# Fitting an antibody to a YdaS family helix-turn-helix protein

An aspartate sits at the end of an exposed loop, where a run of hydrophobic side chains gives way to charged ones. It marks the site studied here, on a YdaS family helix-turn-helix protein from Acetobacter orientalis. The binder is an antibody Fv. All structures and changes in binding are computed predictions, with no measurement to confirm them.

Target sequence: MAFIALMIKPDLKRIIDLAGGRKAVADRLGVSVQAIGQWKSVPALRVCVVSEMAGLLPHQIRPDVFPAPTQQKGEAA

Starting design: VH: QVQLVQSGAEVKKPGASVKVSCKASGYTFTEYFINWVRQATGQGLEWMGGMDPKDGKTGYAQKFQGRVTMTTNTAISTAYMELSSLRSEDTAVYYCVRIRGASDDDDDYNKDQPWGQGTLVTVSS VL: QSVLTQPPSASGTPGQRVTISCSGSSSNIGIFEVSWYQQLPGTAPKLLIYSNSKRASGVPDRFSGSKSGTSASLAIGGLQSEDEADYYCAAVDVDSPPELVFGGGTRLTVL

A model of the two together, with the target as the first chain:
């Protein structure tokens, strides 16, 4: 569901800033700052770590890969 | 050239259903997502949902969940949007929109975003 | 009330620069890219700006977009009479599940 039909993608620069900047993300992942600079989106394998660092949920930064949790809204109907 | 050609205007009574078609040409139909957006007369744009023609998976806006069904016939490169239990506030122009599928390698994912011409659906007694 | 707030109207004279604001929140503009659409009278919307500031195919460079925090802005320089249209901002909102949301629209009048 989350990978379907979004006309607009996450703001990568903003997400990295929320996670504490390129250096903070690079240090946490054990990669170079230049590797972060090459990203077009948060790589699928890195989403859980980056979302945690940014104070976000995985589906909020890669809705194309991770389904939204249904418990907050659909269950309350 | 990429084109999305929609079915003609429809007049419906409250409680009926409508099924709008969107025939795609000029590209590989299963490689791109289709979204549906509507606009009531004199009002703004409202996203209804979208689908992946490759596997038939859909995502609907919460407002339309339970009333909208989006399908495709890939053999004729056509997407459909069906809205049931119509009310007067469903009177609107309905658009289909092609978007690129999500890809980590696509730098210009929205550079070319074709829209259908729109289909007026009027709901009146 | 739209999730993304735009002024309902804007105006300018030919040659002037006009800006249209779009105010959102941390659940939309704060973490998603902003797009802008132009809708000329009687036509389908057309993508104008995507990825906050990138121009879609065929859009003149007098159109520009920017974003700061949870707000975005469309600027139109060298205003021309054909720019008279409705303008919509758009972003994804992630009050689960994710949905595309549009601003309420701004009607630009060229005086």
């Amino acid at each position: 569901m989350a990978f379907i039909a979004l006309m607009i993608k996450p703001d990568l620069k903003r997400i990295i800033d929320l996670a504490g900047g390129r250096k903070a993300v690079a240090d946490r992942l054990g990669v170079s700052v230049q590797a972060i600079g090459q990203w077009k989106s948060v790589p699928a394998l890195r989403v859980c770590v980056v979302s945690e660092m940014a104070g976000l949920l995985p589906h909020q930064i890669r809705p194309d890969v991770f389904p939204a949790p249904t418990q907050q809204k659909g269950e309350a109907a | 050239q990429v084109q999305l050609v929609q079915s003609g205007a429809e007049v419906k009574k409250p409680g009926a259903s409508v099924k709008v078609s969107c025939k795609a040409s000029g590209y590989t139909f299963t490689e791109y997502f289709i979204n549906w957006v509507r606009q009531a007369t004199g009002q703004g744009l409202e996203w209804m949902g979208g689908m992946d023609p490759k596997d038939g998976k859909t995502g609907y806006a919460q407002k339309f969940q339970g009333r909208v069904t989006m399908t495709t016939n890939t053999a004729i490169s056509t997407a459909y949007m069906e809205l049931s239990s119509l009310r007067s506030e469903d009177t609107a122009v309905y658009y289909c929109v092609r978007i690129r599928g999500a890809s980590d390698d696509d730098d210009d994912y929205n550079k070319d975003q074709p829209w259908g011409q729109g289909t007026l659906v009027t709901v009146s007694s | 009330q739209s999730v993304l707030t735009q002024p309902p109207s804007a105006s300018g004279t030919p040659g002037q620069r006009v800006t249209i604001s779009c105010s959102g929140s941390s659940s939309n503009i704060g973490i998603f890219e902003v797009s802008w659409y132009q809708q000329l009278p009687g036509t389908a919307p057309k993508l104008l700006i995507y990825s906050n500031s990138k121009r879609a195919s065929g859009v003149p460079d007098r159109f520009s977009g920017s974003k700061s925090g949870t707000s975005a802005s469309l600027a139109i320089g060298g205003l021309q009479s054909e720019d008279e249209a409705d303008y919509y901002c758009a972003a994804v909102d992630v009050d689960s599940p994710p949905e595309l949301v549009f601003g309420g629209g701004t009607r630009l009048t060229v005086l």

Binder residues carry the prefix H: or L: for the heavy or light chain, and target residues carry none. Numbering is sequential along each chain. Each variant is built from the best design so far and compared with it.

## The CDR-L1 and CDR-H3 contacts

The first variant is L:I31W. In CDR-L1, L:Ile31 makes a main-chain hydrogen bond with Asp11 and rests against Leu56 and Gln60. The variant ranks worse. No reliable binding pose emerges, so the idea that tryptophan is too bulky here remains an inference.

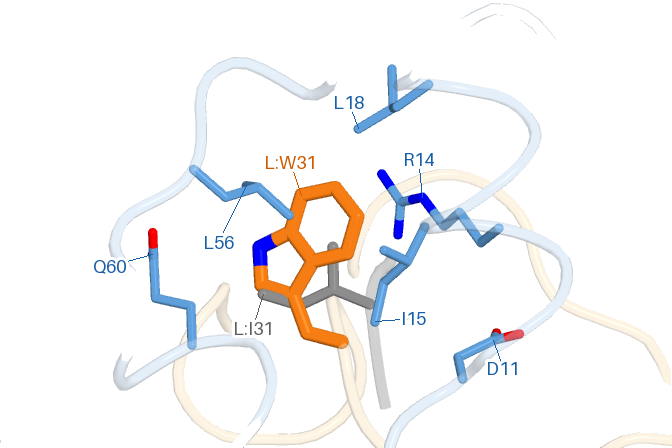
L:I31W near Asp11, Ile15, Leu56 and Gln60, with the old side chain gray, the new one orange and target residues blue. Only one of the repeated predictions is pictured each time, with dashes for its possible hydrogen bonds; only those that persist from model to model count as bonds in the text.

Next comes H:Y109F/L:S35Y. H:Tyr109 in CDR-H3 lies against Lys9 and hydrogen-bonds to its backbone, while L:Ser35 touches Ile8. Predicted binding is reduced. The pose is again uncertain, and either the missing hydroxyl or the added ring could be responsible.

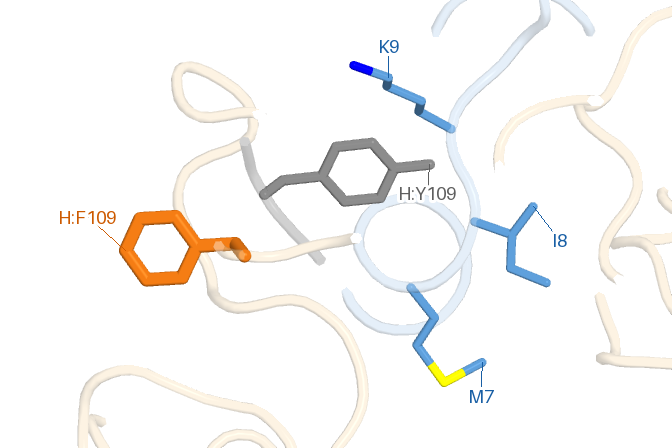
H:Y109F beside Met7, Ile8 and Lys9.

L:G30E/L:S35I replaces a glycine whose backbone hydrogen-bonds to Arg14, along with the same serine beside Ile8. This variant outperforms the start in silico, and both substitutions are carried forward. L:Glu30 forms a salt bridge with Arg14 and lies along it and Leu18, while L:Ile35 gives Ile8 a hydrophobic partner. Nearby, H:Arg100 gains contact with Leu6 and Met7. Both substitutions plausibly cover more target surface, but their contributions cannot be separated.

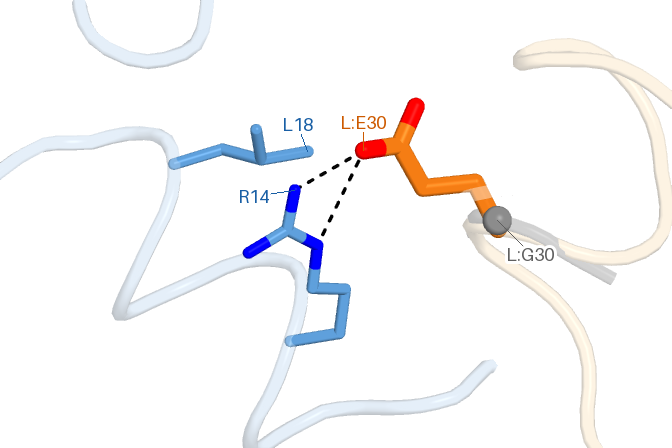
L:G30E beside Arg14 and Leu18.

## Around Asp11 and the hydrophobic loop

L:N52D/L:L100F alters the CDR-L2 asparagine that hydrogen-bonds to Asp11 and the CDR-L3 leucine touching Met7 and Ile8. It is expected to be a weaker binder. The phenylalanine keeps both partners, but the aspartate brings a negative charge close to Asp11, and the main-chain bond from L:Glu33 to Lys9 disappears. Repulsion is a likely cause, though the larger ring may contribute.

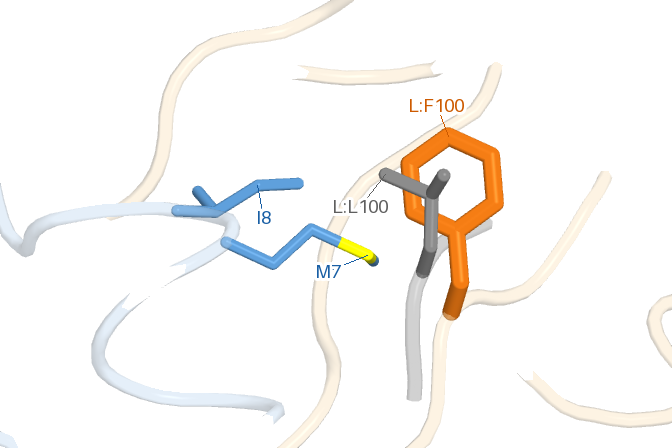
L:L100F beside Met7 and Ile8.

L:N52S changes only that partner of Asp11. Predicted binding is sharply reduced. Serine makes no lasting target contact, and the carboxylate of L:Glu33 now sits near Asp11. The asparagine amide apparently supplies something both replacements lack: serine is probably too short, and aspartate cannot donate the hydrogen bond.

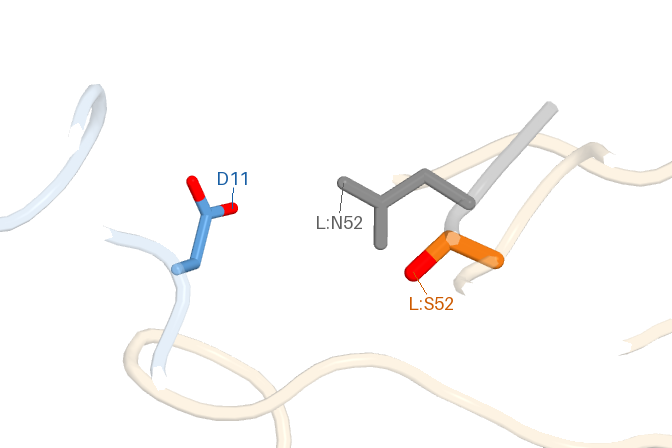
L:N52S beside Asp11.

H:R100W/H:D107N changes CDR-H3. H:Arg100 hydrogen-bonds to the Leu6 backbone and touches Leu6 and Met7, despite lying near the like-charged Lys9, which H:Asp107 only grazes. The variant ranks far worse. Tryptophan retains only Met7, asparagine finds no stable partner, and L:Glu33 loses its hold on Lys9. Losing these backbone bonds may outweigh any relief of repulsion, although neither substitution is tested alone.

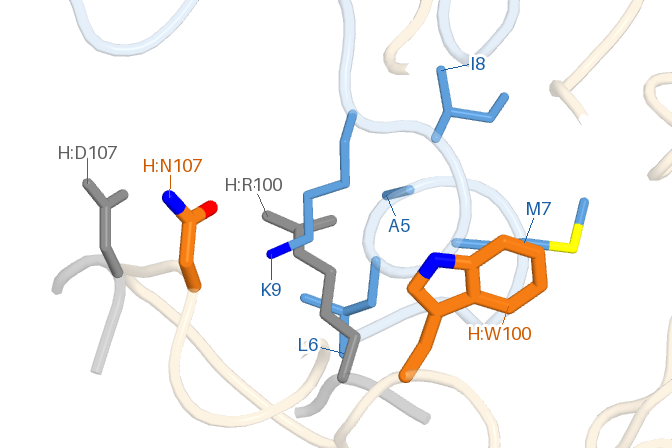
H:R100W/H:D107N near the target loop from Ala5 to Lys9.

## Where CDR-L1 meets the loop and helices

L:I31N puts a polar residue in place of the isoleucine, which now touches Ile15 as well as Leu56 and Gln60. The substitution is predicted to diminish binding. Asparagine preserves the main-chain bond to Asp11 and still reaches Ile15 and Leu56, but Gln60 passes to neighboring residues. An amide is probably a poor match for this largely hydrophobic patch.

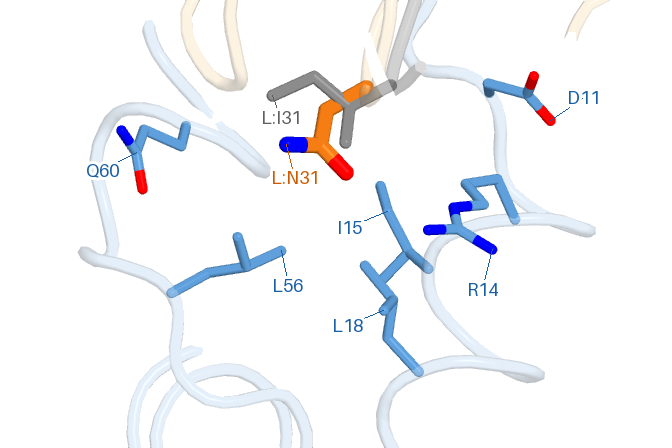
L:I31N among Asp11, Ile15, Leu56 and Gln60.

L:E33Q removes the charge from a residue that lies against Lys9 and pairs with it backbone to backbone. It underperforms in silico. Glutamine keeps both interactions, so the contacts do not explain the result. Weaker electrostatic attraction to the lysine is one possibility.

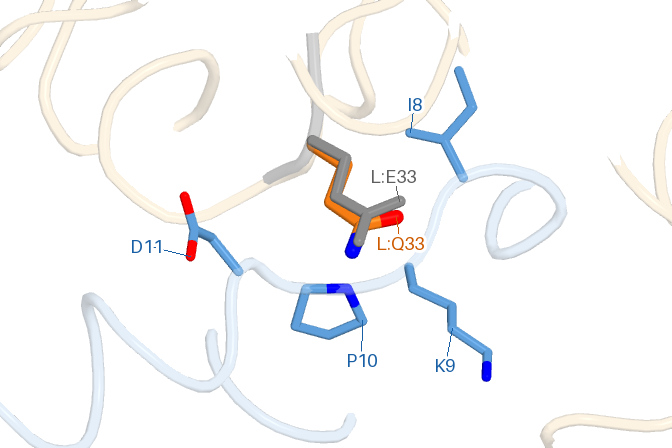
L:E33Q beside Ile8, Lys9, Pro10 and Asp11.

H:E31N/L:I31G combines a change at a CDR-H1 glutamate that has no persistent target contact with removal of the side chain touching Ile15, Leu56 and Gln60. Predicted binding is reduced. The asparagine makes no lasting contact either, glycine keeps only the main-chain bond to Asp11, and L:Glu30 loses its salt bridge to Arg14. The vacated patch is the likelier cause, though the pairing leaves this open.

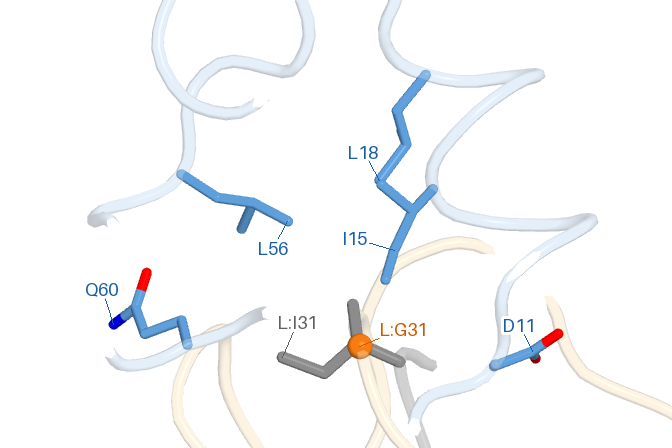
L:I31G near Asp11, Ile15, Leu56 and Gln60.

## The CDR-H3 and CDR-L3 loops

In H:D104L/H:Y109K, the original aspartate only brushes Lys40, and the tyrosine rests against Lys9. A weaker binder is expected. Leucine reaches Lys9, but the new lysine has no steady hold on the target. A positive side chain may be a poor substitute for a ring that lies along Lys9, though the leucine could also play a part.

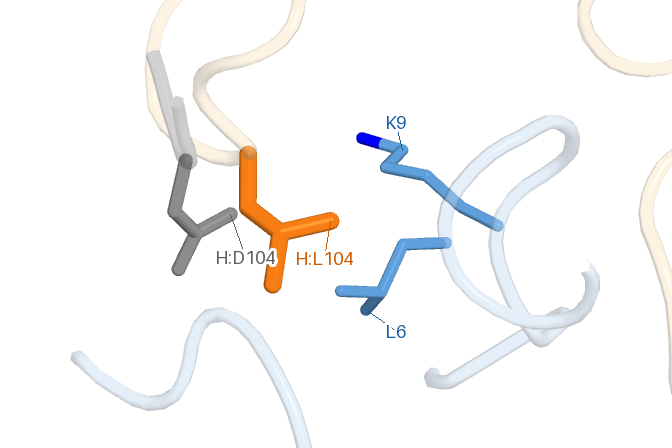
H:D104L near Leu6 and Lys9.

L:S96H enlarges a CDR-L3 serine that makes only glancing contact with Ala68. Predicted binding is essentially unchanged, and the serine stays. Histidine merely skims Gln71, suggesting that this position is peripheral.

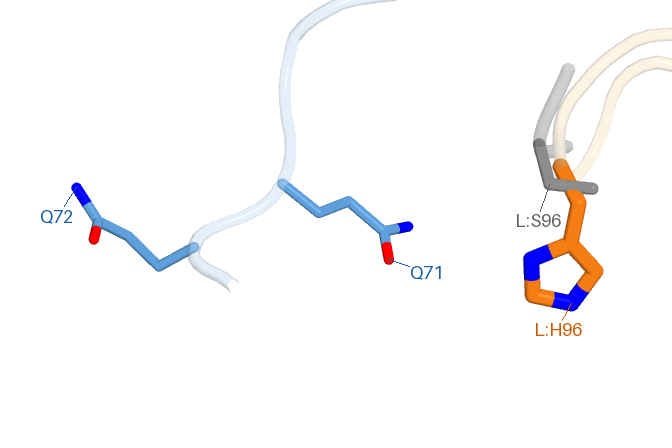
L:S96H near Gln71 and Gln72.

L:V94S replaces a valine that touches Gln60 and Pro63 and hydrogen-bonds through its backbone to His59. Predicted binding is improved, and this becomes the best design so far. Serine keeps the His59 bond and adds one to Gln60. A small hydroxyl group seems to suit the glutamine amide well enough to offset the lost contact with Pro63.

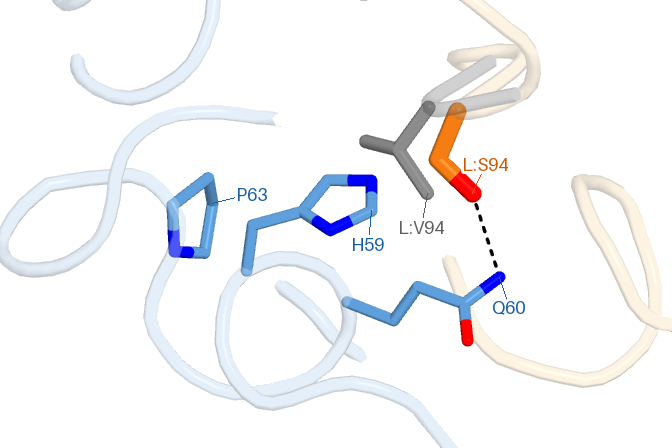
L:V94S beside His59, Gln60 and Pro63.

## The N-terminal segment and the helical face

H:F33W enlarges the CDR-H1 ring that lies against Phe3 and Leu6. It ranks about the same, so phenylalanine is retained. Tryptophan keeps both contacts and adds Ile4. There appears to be room for it, but the extra contact brings no evident gain.

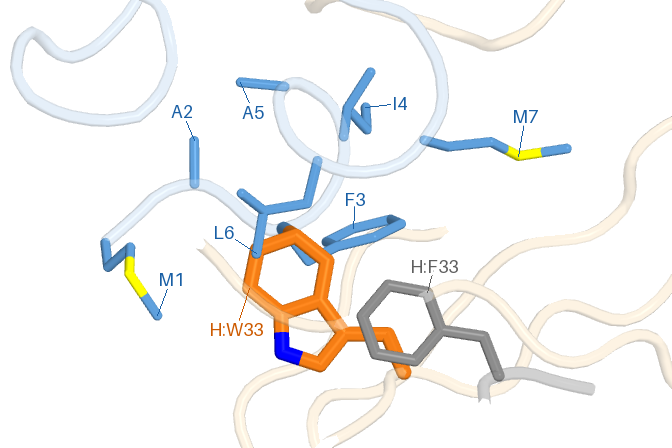
H:F33W beside the target segment from Met1 to Met7.

L:I31L moves the branch point of the side chain that touches Ile15, Leu56 and Gln60. This variant ranks worse. Leucine keeps Leu56, Gln60 and the main-chain bond to Asp11 but misses Ile15, while L:Glu30 slips off Leu18. Since the two residues are isomers, shape probably matters here as well as hydrophobicity.

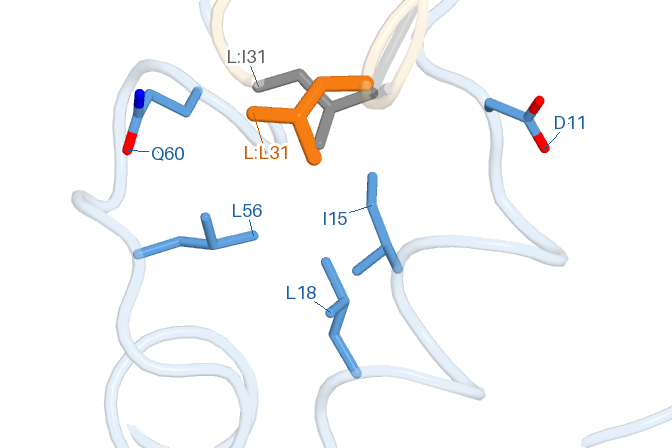
L:I31L among Asp11, Ile15, Leu56 and Gln60.

L:E30Y/L:L100I exchanges the glutamate that touches Leu18 and forms a salt bridge with Arg14, together with the leucine beside Met7 and Ile8. Predicted binding is about level, and neither substitution is kept. Tyrosine covers Arg14 and Leu18, with a backbone hydrogen bond to the arginine, and isoleucine keeps the leucine's partners. Unless the two effects cancel, covering Arg14 may serve about as well as pairing with its charge.

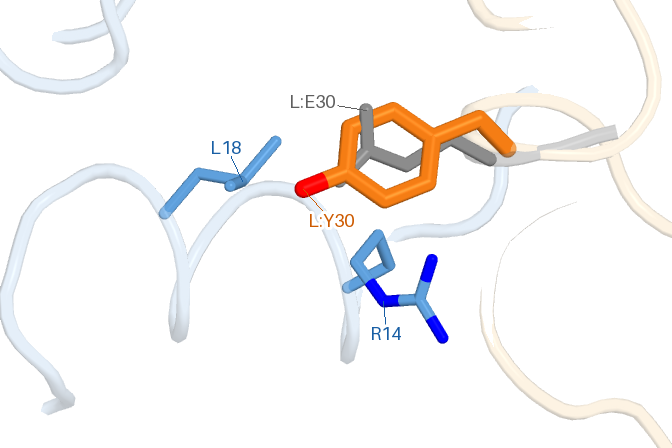
L:E30Y beside Arg14 and Leu18.

## Around Met7, Lys9 and His59

H:I99V shortens a CDR-H3 side chain in contact with Met7. The substitution is predicted to boost binding and is carried forward. Valine still touches Met7, while H:Phe33 trades Leu6 for Ala5 and H:Trp47 loses Ile4. The smaller residue may let the target's N-terminal segment settle more comfortably, but the contacts offer no clear explanation.

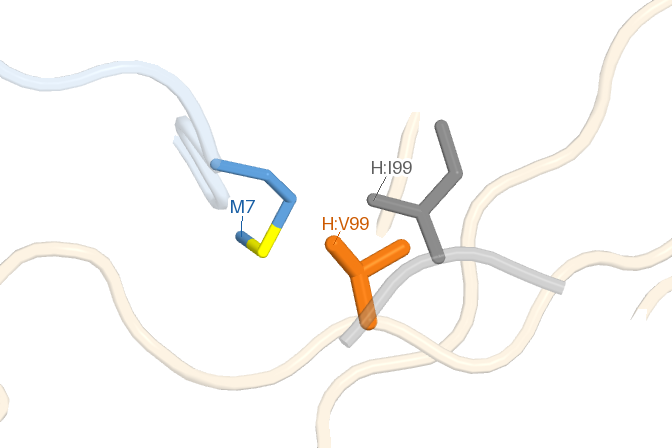
H:I99V beside Met7.

H:Y109L/L:P98K replaces the tyrosine against Lys9 and a CDR-L3 proline against His59. The pair underperforms in silico. Leucine fails to hold Lys9, and the lysine meets Phe3 instead of His59. Losing the ring's contact or the proline's rigidity could account for the result.

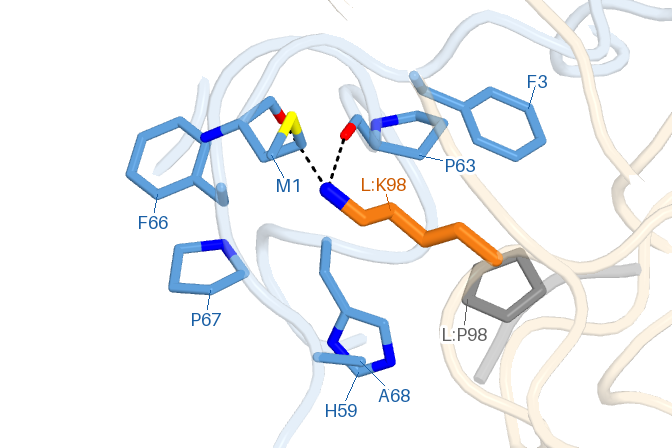
L:P98K near Phe3, His59 and Pro63.

## What this target wants from a binder

The best design overall carries H:I99V/L:G30E/L:S35I/L:V94S. It ranks far better than the start, and its interface is modelled with confidence.

Final design: VH: QVQLVQSGAEVKKPGASVKVSCKASGYTFTEYFINWVRQATGQGLEWMGGMDPKDGKTGYAQKFQGRVTMTTNTAISTAYMELSSLRSEDTAVYYCVRVRGASDDDDDYNKDQPWGQGTLVTVSS VL: QSVLTQPPSASGTPGQRVTISCSGSSSNIEIFEVIWYQQLPGTAPKLLIYSNSKRASGVPDRFSGSKSGTSASLAIGGLQSEDEADYYCAAVDSDSPPELVFGGGTRLTVL

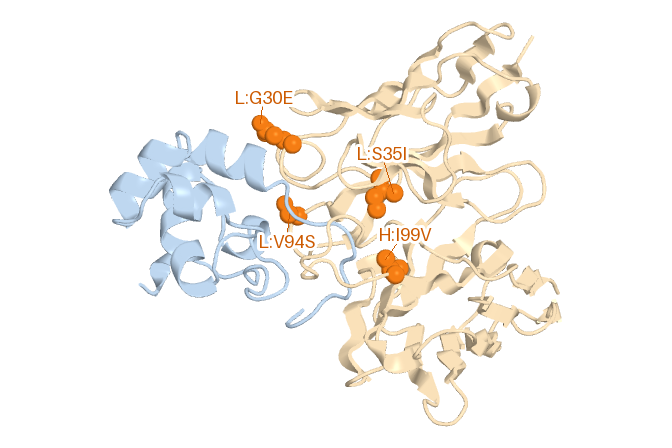
The final complex, with the target pale blue, the binder pale orange and side chains that differ from the start as orange spheres.

The predictions favor a binder that follows the loop from Met7 to Asp11, with backbone hydrogen bonds from H:Asn110, L:Glu33 and L:Ile31. Asp11 is best met by the amide of L:Asn52, alongside a salt bridge from framework residue L:Lys67. Beside Lys9, glutamate is preferred to glutamine at L:33. H:Tyr109 and H:Arg100 also appear worth keeping, although they were replaced only in paired substitutions.

The hydrophobic surfaces favor aliphatic side chains of particular shapes: isoleucine at L:31 against Leu56, valine at H:99 against Met7, and probably isoleucine at L:35 against Ile8. On the helices, Gln60 favors a small hydrogen-bonding residue at L:94, and Arg14 accepts glutamate or, apparently, tyrosine at L:30.

The models give little reason to enlarge H:Phe33 or L:Ser96. They argue against shortening L:Asn52 or making it acidic beside Asp11, and against replacing L:Ile31 with a bulkier, polar or differently branched side chain.